# Side-chain replacements in a nanobody against a DUF4286 family protein

The target was a DUF4286 family protein from Pseudomonadota.

Target sequence: MSVAPHLLVVAVQVDPAVEKDWNDWYDKVHLPDIAGCPGFLSGARYQSVDEKGERHYLTVYELSNPDALKTSEFAKLRGWGPFVGKVTYTSRCYSRLTGEKAGS

Starting nanobody, numbered sequentially rather than by an antibody scheme: DVQLQESGGGLVQAGGSLRLSCAASGSISSFFEVGWWRQAPGKEREFVARILLGDIIELADSVKGRFTISIDSAENTLALQMNRLKPEDTAVYYCFADLDREYWGQGTQVTVSS

Computed backbone of the complex, before any changes:
Amino acid sequence: MSVAPHLLVVAVQVDPAVEKDWNDWYDKVHLPDIAGCPGFLSGARYQSVDEKGERHYLTVYELSNPDALKTSEFAKLRGWGPFVGKVTYTSRCYSRLTGEKAGS
Amino acid sequence: DVQLQESGGGLVQAGGSLRLSCAASGSISSFFEVGWWRQAPGKEREFVARILLGDIIELADSVKGRFTISIDSAENTLALQMNRLKPEDTAVYYCFADLDREYWGQGTQVTVSS
């Protein structure tokens, strides 16, 4: 198993009023849809709670190439669907500089 | 970062036309999505029209055949041509762009009188 050459990293906070529905949609629909796009190798979601007690979500998609973000498939599936305007997020594509695997 | 500024809103009689414009501080053709959303008083924002990857146009069913969305690359603006306006089109119209985050304009009021 190799370290992915590129990542799409998405950091999110969501309106608490829709958080449960948003997580259900993200896990059951959005994550599988995006991870199935051409050039996407995998996707995983993470969460954290900061010092103010606010919940932060992170999605990391492994990409084979940055052109994965330029397909019509990805363009049609990205975005927040019924939750547009109810999330605060950033995303950024990173290219691998170096890679090491612990215990490998 | 990216700033969006709408113009062209106003009061118009039913059956009339308006053209909305949105100026962007970044290259508008580089966004995954650019588009228009609207919000009537007491309602949620609703999708109106978008352009994906500078090329793929999608319109809400309620505006198909009446509204046209376009990019002017030379002026770096997004436009919404609204024809055969109905009182139901009355709303604040927001320019929207999506690249590394959601960017929203401050909105422009469109009022369609009967």

All structures and outcomes here were computed from predicted models of the interface, and none was measured.

## F96Y

The first candidate added a hydroxyl to F96, a residue of the binder's CDR3 that only grazed target V84. The replacement was predicted to be harmless but no help, and it was not kept. Y96 had no steady partner, and two neighbouring parts of the binder let go: I56 left target K76, and E102 lost its hydrogen bond to the backbone of target G85. Apparently neither contact was essential.

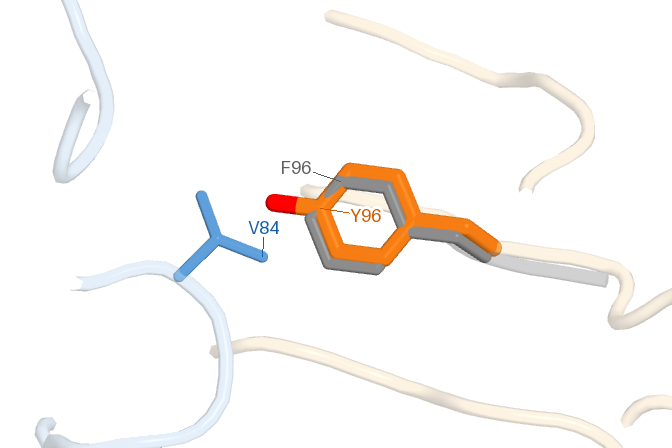
F96Y beside target V84, with the old side chain in gray, the new one in orange and the target in blue. Here and below, any dashes link polar atoms that lie close in one sampled model; the description keeps to bonds found in a majority of the models.

## L99F

In CDR3, L99 made a backbone hydrogen bond to target R78. With phenylalanine in its place, predicted affinity stayed about level, so leucine remained. The ring brushed target R78 and S91, binder D98 gained packing against R78, and binder I56 came off target K76. The larger side chain probably found too little surface to bury.

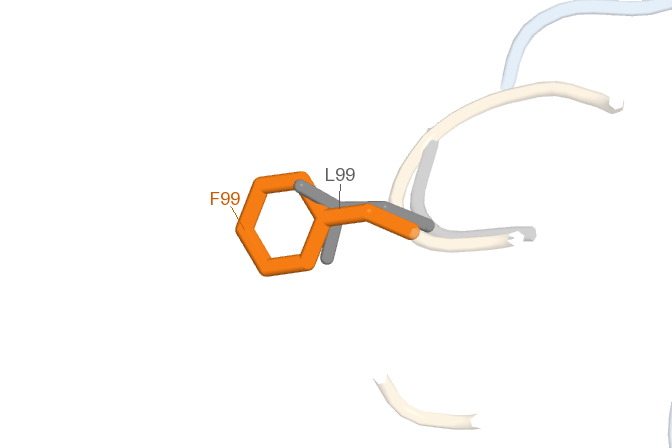
The L99F replacement, with no target residue near enough to be drawn.

## F96V

This candidate shrank binder F96, with its glancing contact to target V84, to valine. It scored far below the starting design and was dropped. The nanobody could not be placed reliably on the target. Such a light contact hardly explains the loss, so the ring may have mattered more as a support for the binder's own CDR3.

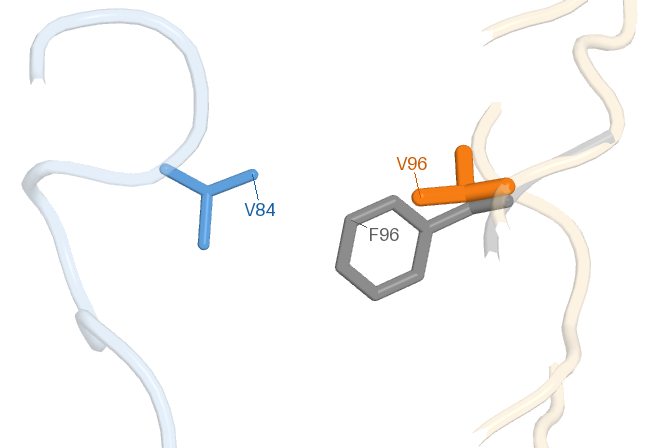
F96V shown with target V84.

## L99W

Tryptophan was tried at binder L99, whose backbone bonded to target R78. The modelled interaction was essentially unchanged, and the starting design stood. Like phenylalanine, W99 only skimmed target R78 and S91, which suggested that no pocket awaited a big ring here.

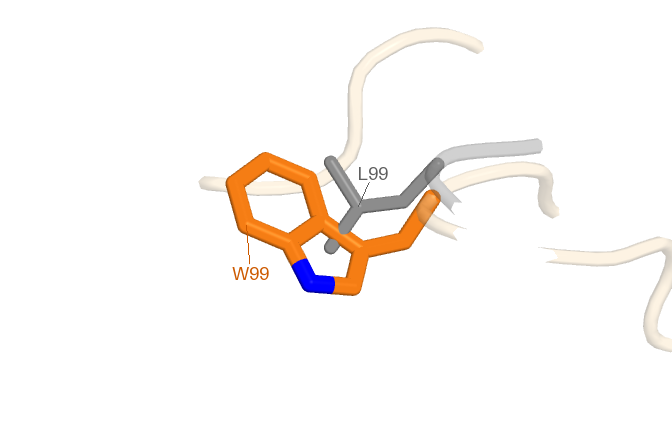
Close-up of L99W, with no target residue within drawing distance.

## D100V

Binder D100, in CDR3, was joined to target S91 by a hydrogen bond between their backbones. On replacing it with valine, predicted affinity decreased sharply, and aspartate was retained. No dependable model of the complex emerged. Valine can make the same backbone bond in principle, so its branching close to the main chain may have crowded the pairing or altered the loop.

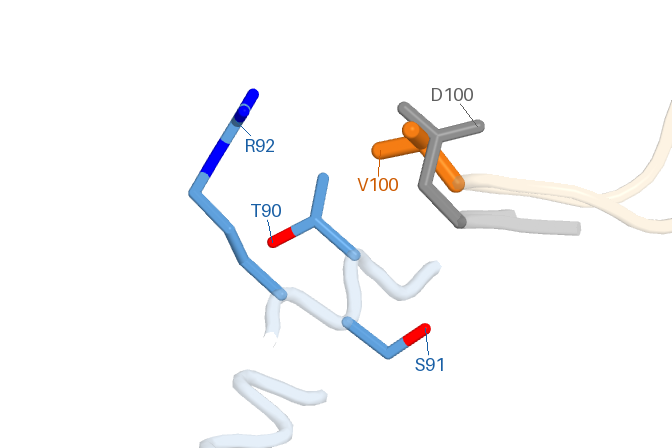
D100V alongside target T90, S91 and R92.

## F32K

In CDR1, F32 rested against target L69 and R78, and here it became lysine. The candidate came out roughly even with the starting design in the prediction and was not adopted. K32 still lay along target R78 but no longer reached L69, while binder E33 gained a salt bridge to R78. Binder L99 lost its bond to that arginine, and binder I56 left target K76. The new ion pair may have offset these losses.

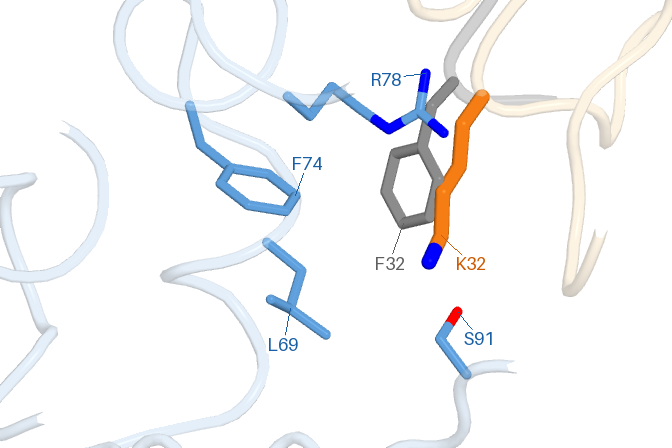
F32K among target L69, F74, R78 and S91.

## L99F and R101Y

Two CDR3 residues became aromatic together: L99, with its backbone bond to target R78, and R101, which lay against target T90. The pair was predicted to be harmful and was discarded. Its binding geometry was too uncertain to read contacts from. Since L99F alone had been harmless, R101Y or the combination was the likely cause. Arginine's flexible chain may fit over the target strand more easily than a rigid ring.

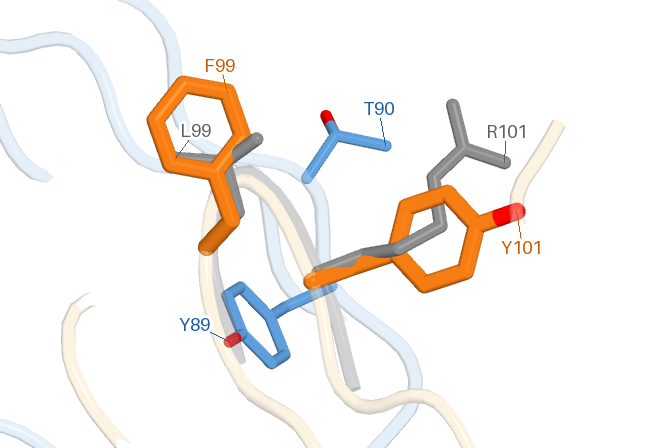
L99F and R101Y with target Y89 and T90.

## I56S

I56 in CDR2, which leaned on target K76, was replaced by the small, polar serine. Predicted affinity increased, and this became the best design so far.

S56 itself held no steady contact. In CDR3, D98 gained packing against target Y89, and E102 against target V84. Meanwhile binder L52 left target K76, binder L53 left target A75, and binder L99 lost its backbone bond to target R78. Less bulk in CDR2 may have let this design settle toward its CDR3 side.

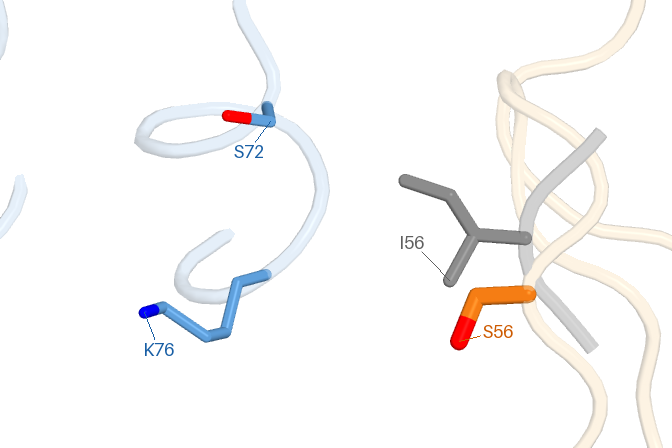
I56S near target S72 and K76.

## F96W

In the design carrying S56, binder F96 sat against target V84. Enlarging it to tryptophan made the modelled interaction much weaker, and phenylalanine stayed. No trustworthy placement was found. With valine also costly and tyrosine tolerated, the position seemed to suit a single six-membered ring.

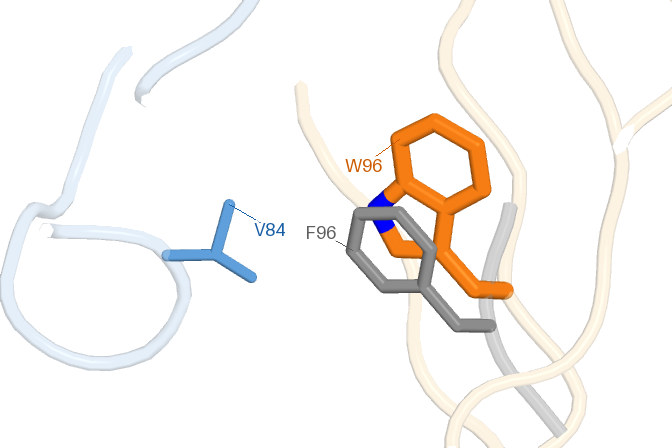
F96W next to target V84.

## F32Y

Binder F32, now touching target L69, F74 and R78, was changed to tyrosine. This candidate came out ahead in the prediction, so Y32 joined S56 in the best design so far. The ring kept its packing against target F74 and R78, and the residue now hydrogen-bonded to the backbone of target L69. The added hydroxyl probably accounted for the gain, supplying a polar anchor without giving up the aromatic surface.

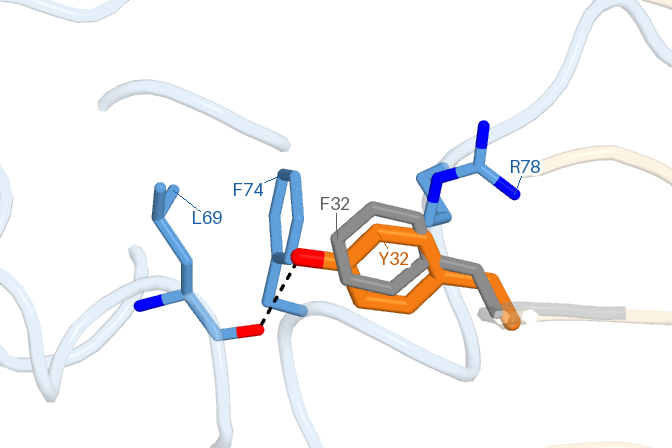
F32Y with target L69, F74 and R78.

## S56I and E58D

This candidate restored isoleucine at binder position 56 and shortened E58 to aspartate. Neither S56 nor E58, both in CDR2, had a steady target partner. It scored about level with the best design so far and was not carried forward.

I56 grazed target K76 and D58 stayed free, while binder Y32 gained packing with target L69, and binder L53 with target S72. The return of isoleucine had no evident cost, so serine's earlier advantage may have depended on its surroundings, or D58 may have compensated.

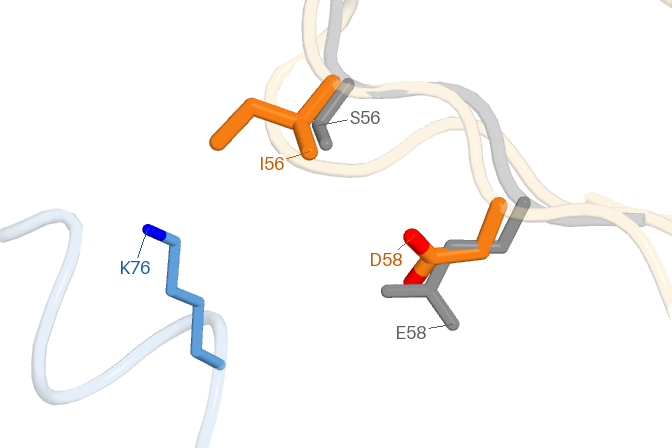
S56I and E58D beside target K76.

## S29L and E58D

Here E58D was paired with S29L in CDR1, again at binder positions without steady target contacts. Predicted affinity hardly moved, and neither replacement was kept. The new side chains did not engage the target either, although binder L52 regained target K76. Both probably lay too far out to contribute.

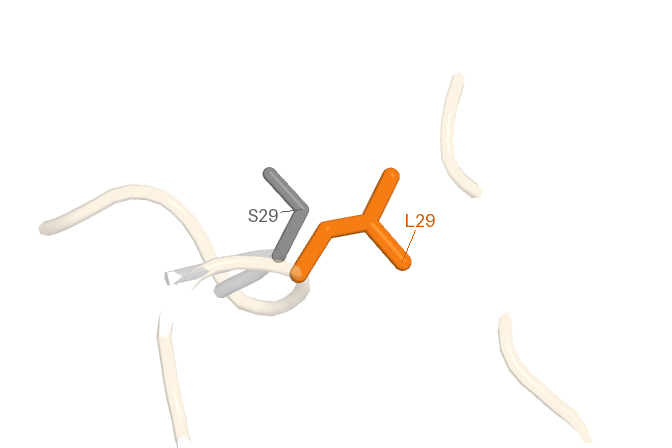
The S29L replacement, with no target residue close enough to show.

## L99I and D100Y

Binder L99, in light contact with target R78, Y89 and S91, became isoleucine, and binder D100, paired with the backbone of S91, became tyrosine. The candidate fell behind in the prediction and was set aside. Y100 preserved the backbone bond, I99 brushed only target R78 and Y89, and binder Y32 gained packing with target L69. These small shifts did not explain the decline or show which replacement caused it.

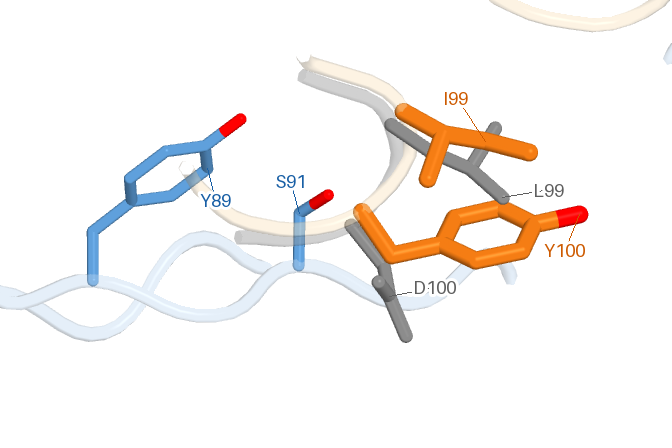
L99I and D100Y with target Y89 and S91.

## D98S and R101L

D98 in CDR3 formed a salt bridge with target R78 and both touched and hydrogen-bonded to target Y89. It became serine, while binder R101, lying on target T90, became leucine. Together they were predicted to be very harmful, and both were rejected. The complex could not be modelled with confidence. Losing the charge opposite target R78 was a plausible cause, though R101L may have shared the blame.

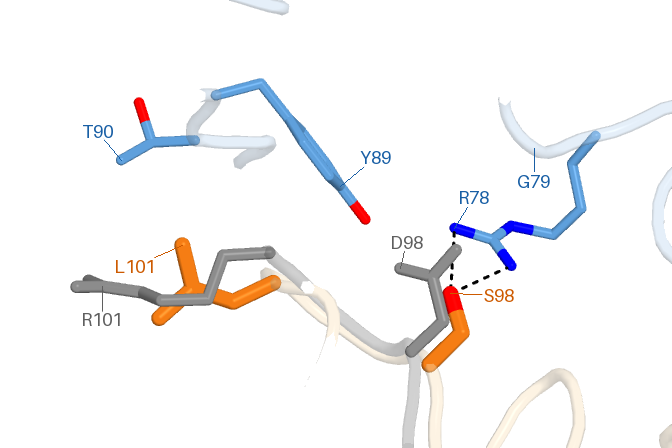
D98S and R101L among target R78, G79, Y89 and T90.

## Y32E and D98M

Binder Y32, bonded to the backbone of target L69 and resting on target F74 and R78, became glutamate. Binder D98, the partner of target R78 and Y89, became methionine. The modelled interaction got far weaker, leaving the best design so far unchanged.

E32 took over the salt bridge to target R78 but lost L69 and F74, and M98 lay against target R78 and G79 without bonding to Y89. Binder R101 also left target T90, and binder E102 left target V84. An acid near the target's arginine was apparently no substitute for the original arrangement of ring and carboxylate.

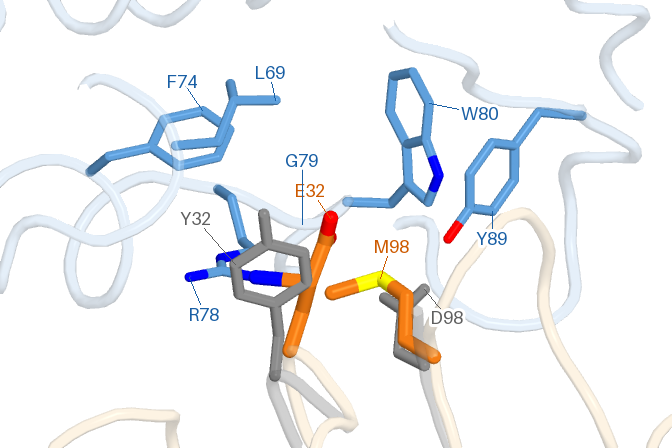
Y32E and D98M with target L69, F74, R78, G79, W80 and Y89.

## R101P

Proline replaced binder R101, which had rested on target T90. Predicted affinity dropped steeply, so arginine stayed. There was no reliable bound structure to inspect. Proline removes the long side chain and the backbone NH and restricts the main chain, which could have disturbed the adjacent pairing of binder D100 with target S91.

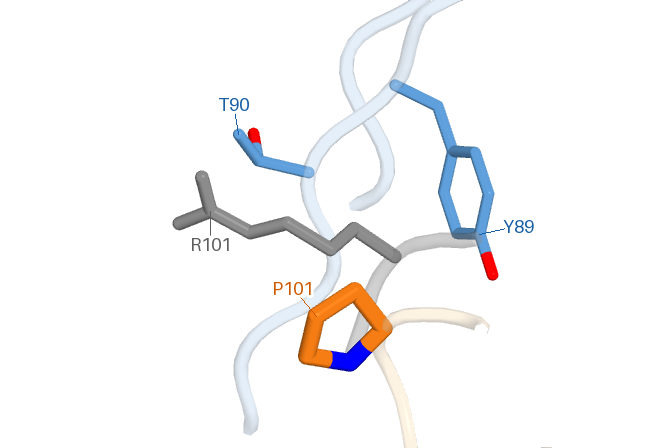
R101P beside target Y89 and T90.

## Y32W and D100W

Tryptophan went into two binder positions. Y32 had contacted target L69, F74 and R78, whereas D100 had only its backbone bond to target S91. The pair was predicted to be helpful, and it was carried forward as the best design so far.

W32 kept the same contacts as tyrosine, presumably using its indole NH to bond to the backbone of target L69. W100 retained the backbone pairing, added hydrogen bonding to target S91, and spread across target L69, S91, R92 and C93. Binder E33 gained a salt bridge to target R78, and binder L52 and L53 met target A75 and K70, respectively. Binder E102 gave up target W80, V84 and G85. The broad new packing at position 100 was an attractive explanation, but neither replacement was tested alone.

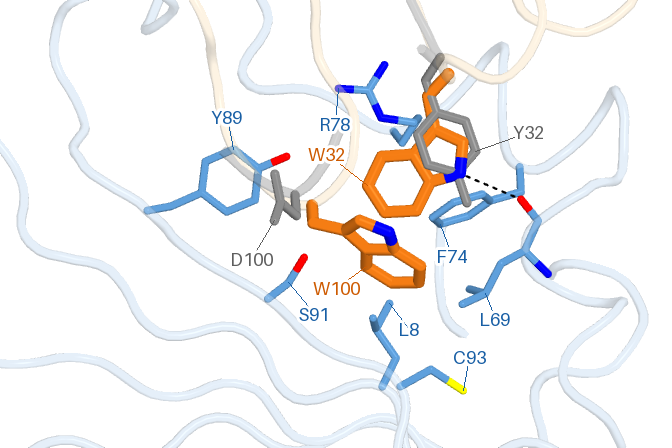
Y32W and D100W among target L8, L69, F74, R78, Y89, S91 and C93.

## L52T and L53F

In CDR2, L52 lay against target A75 and K76, and L53 against target K70. They became threonine and phenylalanine, respectively. This candidate scored below the best design so far, and both leucines were retained.

F53 reached target K70 and A75, but T52 had no steady contact. Binder W32 lost its bond to target L69, and a salt bridge that binder E58 had by then formed with target K76 also disappeared. The extra reach of the ring probably could not make up for these losses.

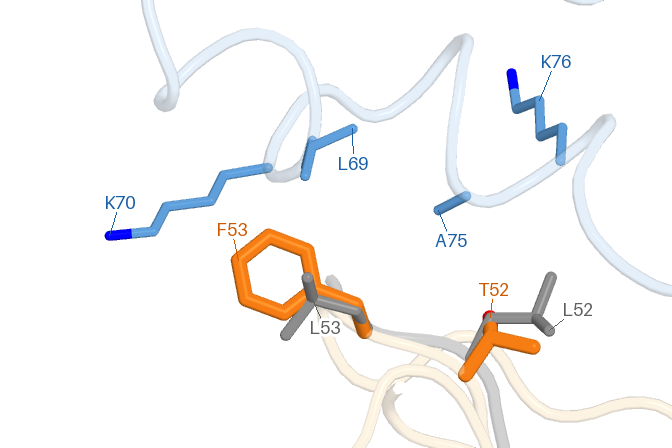
L52T and L53F with target L69, K70, A75 and K76.

## D98F

Phenylalanine replaced binder D98, which nestled against target R78 and Y89, salt-bridged to the first and hydrogen-bonded to the second. The candidate came out far behind in the prediction and was not kept. No convincing bound arrangement was obtained. A bulky, nonpolar ring can make neither polar interaction, and it may also have crowded the site.

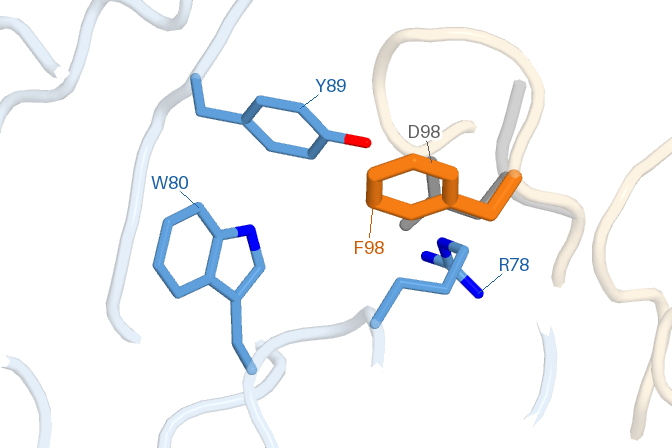
D98F laid onto the earlier design's pose, with target R78, W80 and Y89.

## The final design and what the predictions favored

The best design overall carried F32W, I56S and D100W, and its predicted affinity was far above that of the start. Its interface was modelled with confidence.

Final nanobody sequence: DVQLQESGGGLVQAGGSLRLSCAASGSISSFWEVGWWRQAPGKEREFVARILLGDSIELADSVKGRFTISIDSAENTLALQMNRLKPEDTAVYYCFADLWREYWGQGTQVTVSS

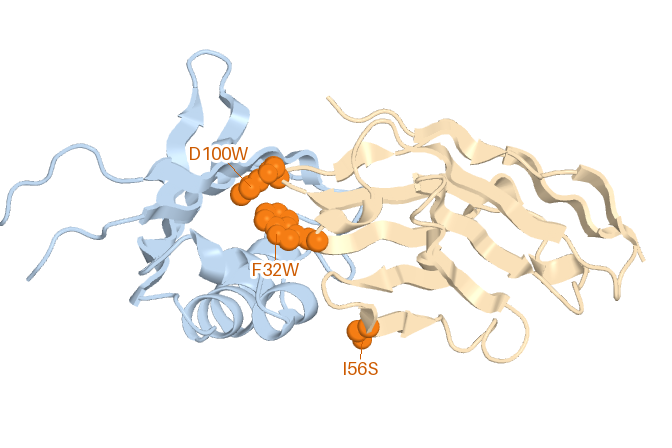
The whole final complex, with the target in pale blue, the binder in pale orange and side chains that differ from the start as orange spheres.

The predictions favored a binder built around target R78 and the strand running through target Y89 to C93. Aspartate at binder position 98 linked the two, and every candidate that replaced it fell far behind, although only D98F did so in isolation. At binder position 32, the preference was for an aromatic ring with a hydrogen-bond donor, covering target F74 and R78 while reaching the backbone of L69. Binder position 100 paired its backbone with target S91, and tryptophan there, introduced together with W32, added broad packing.

Around this core, the models favored keeping binder F96 against target V84, which framework W37 and W104 also touched, and binder R101 over target T90. In CDR2 they favored the leucine pair at 52 and 53, with serine at 56 helpful in at least one setting. Binder E33, E44 and E58 supplied acidic partners for target R78, K86 and K76, respectively.

Larger rings at binder position 99 brought no predicted benefit. The changes to avoid in the binder, on these predictions, were removing the acid at 98, putting valine or tryptophan at 96, and placing valine at 100 or proline at 101, where CDR3 met the target's strand.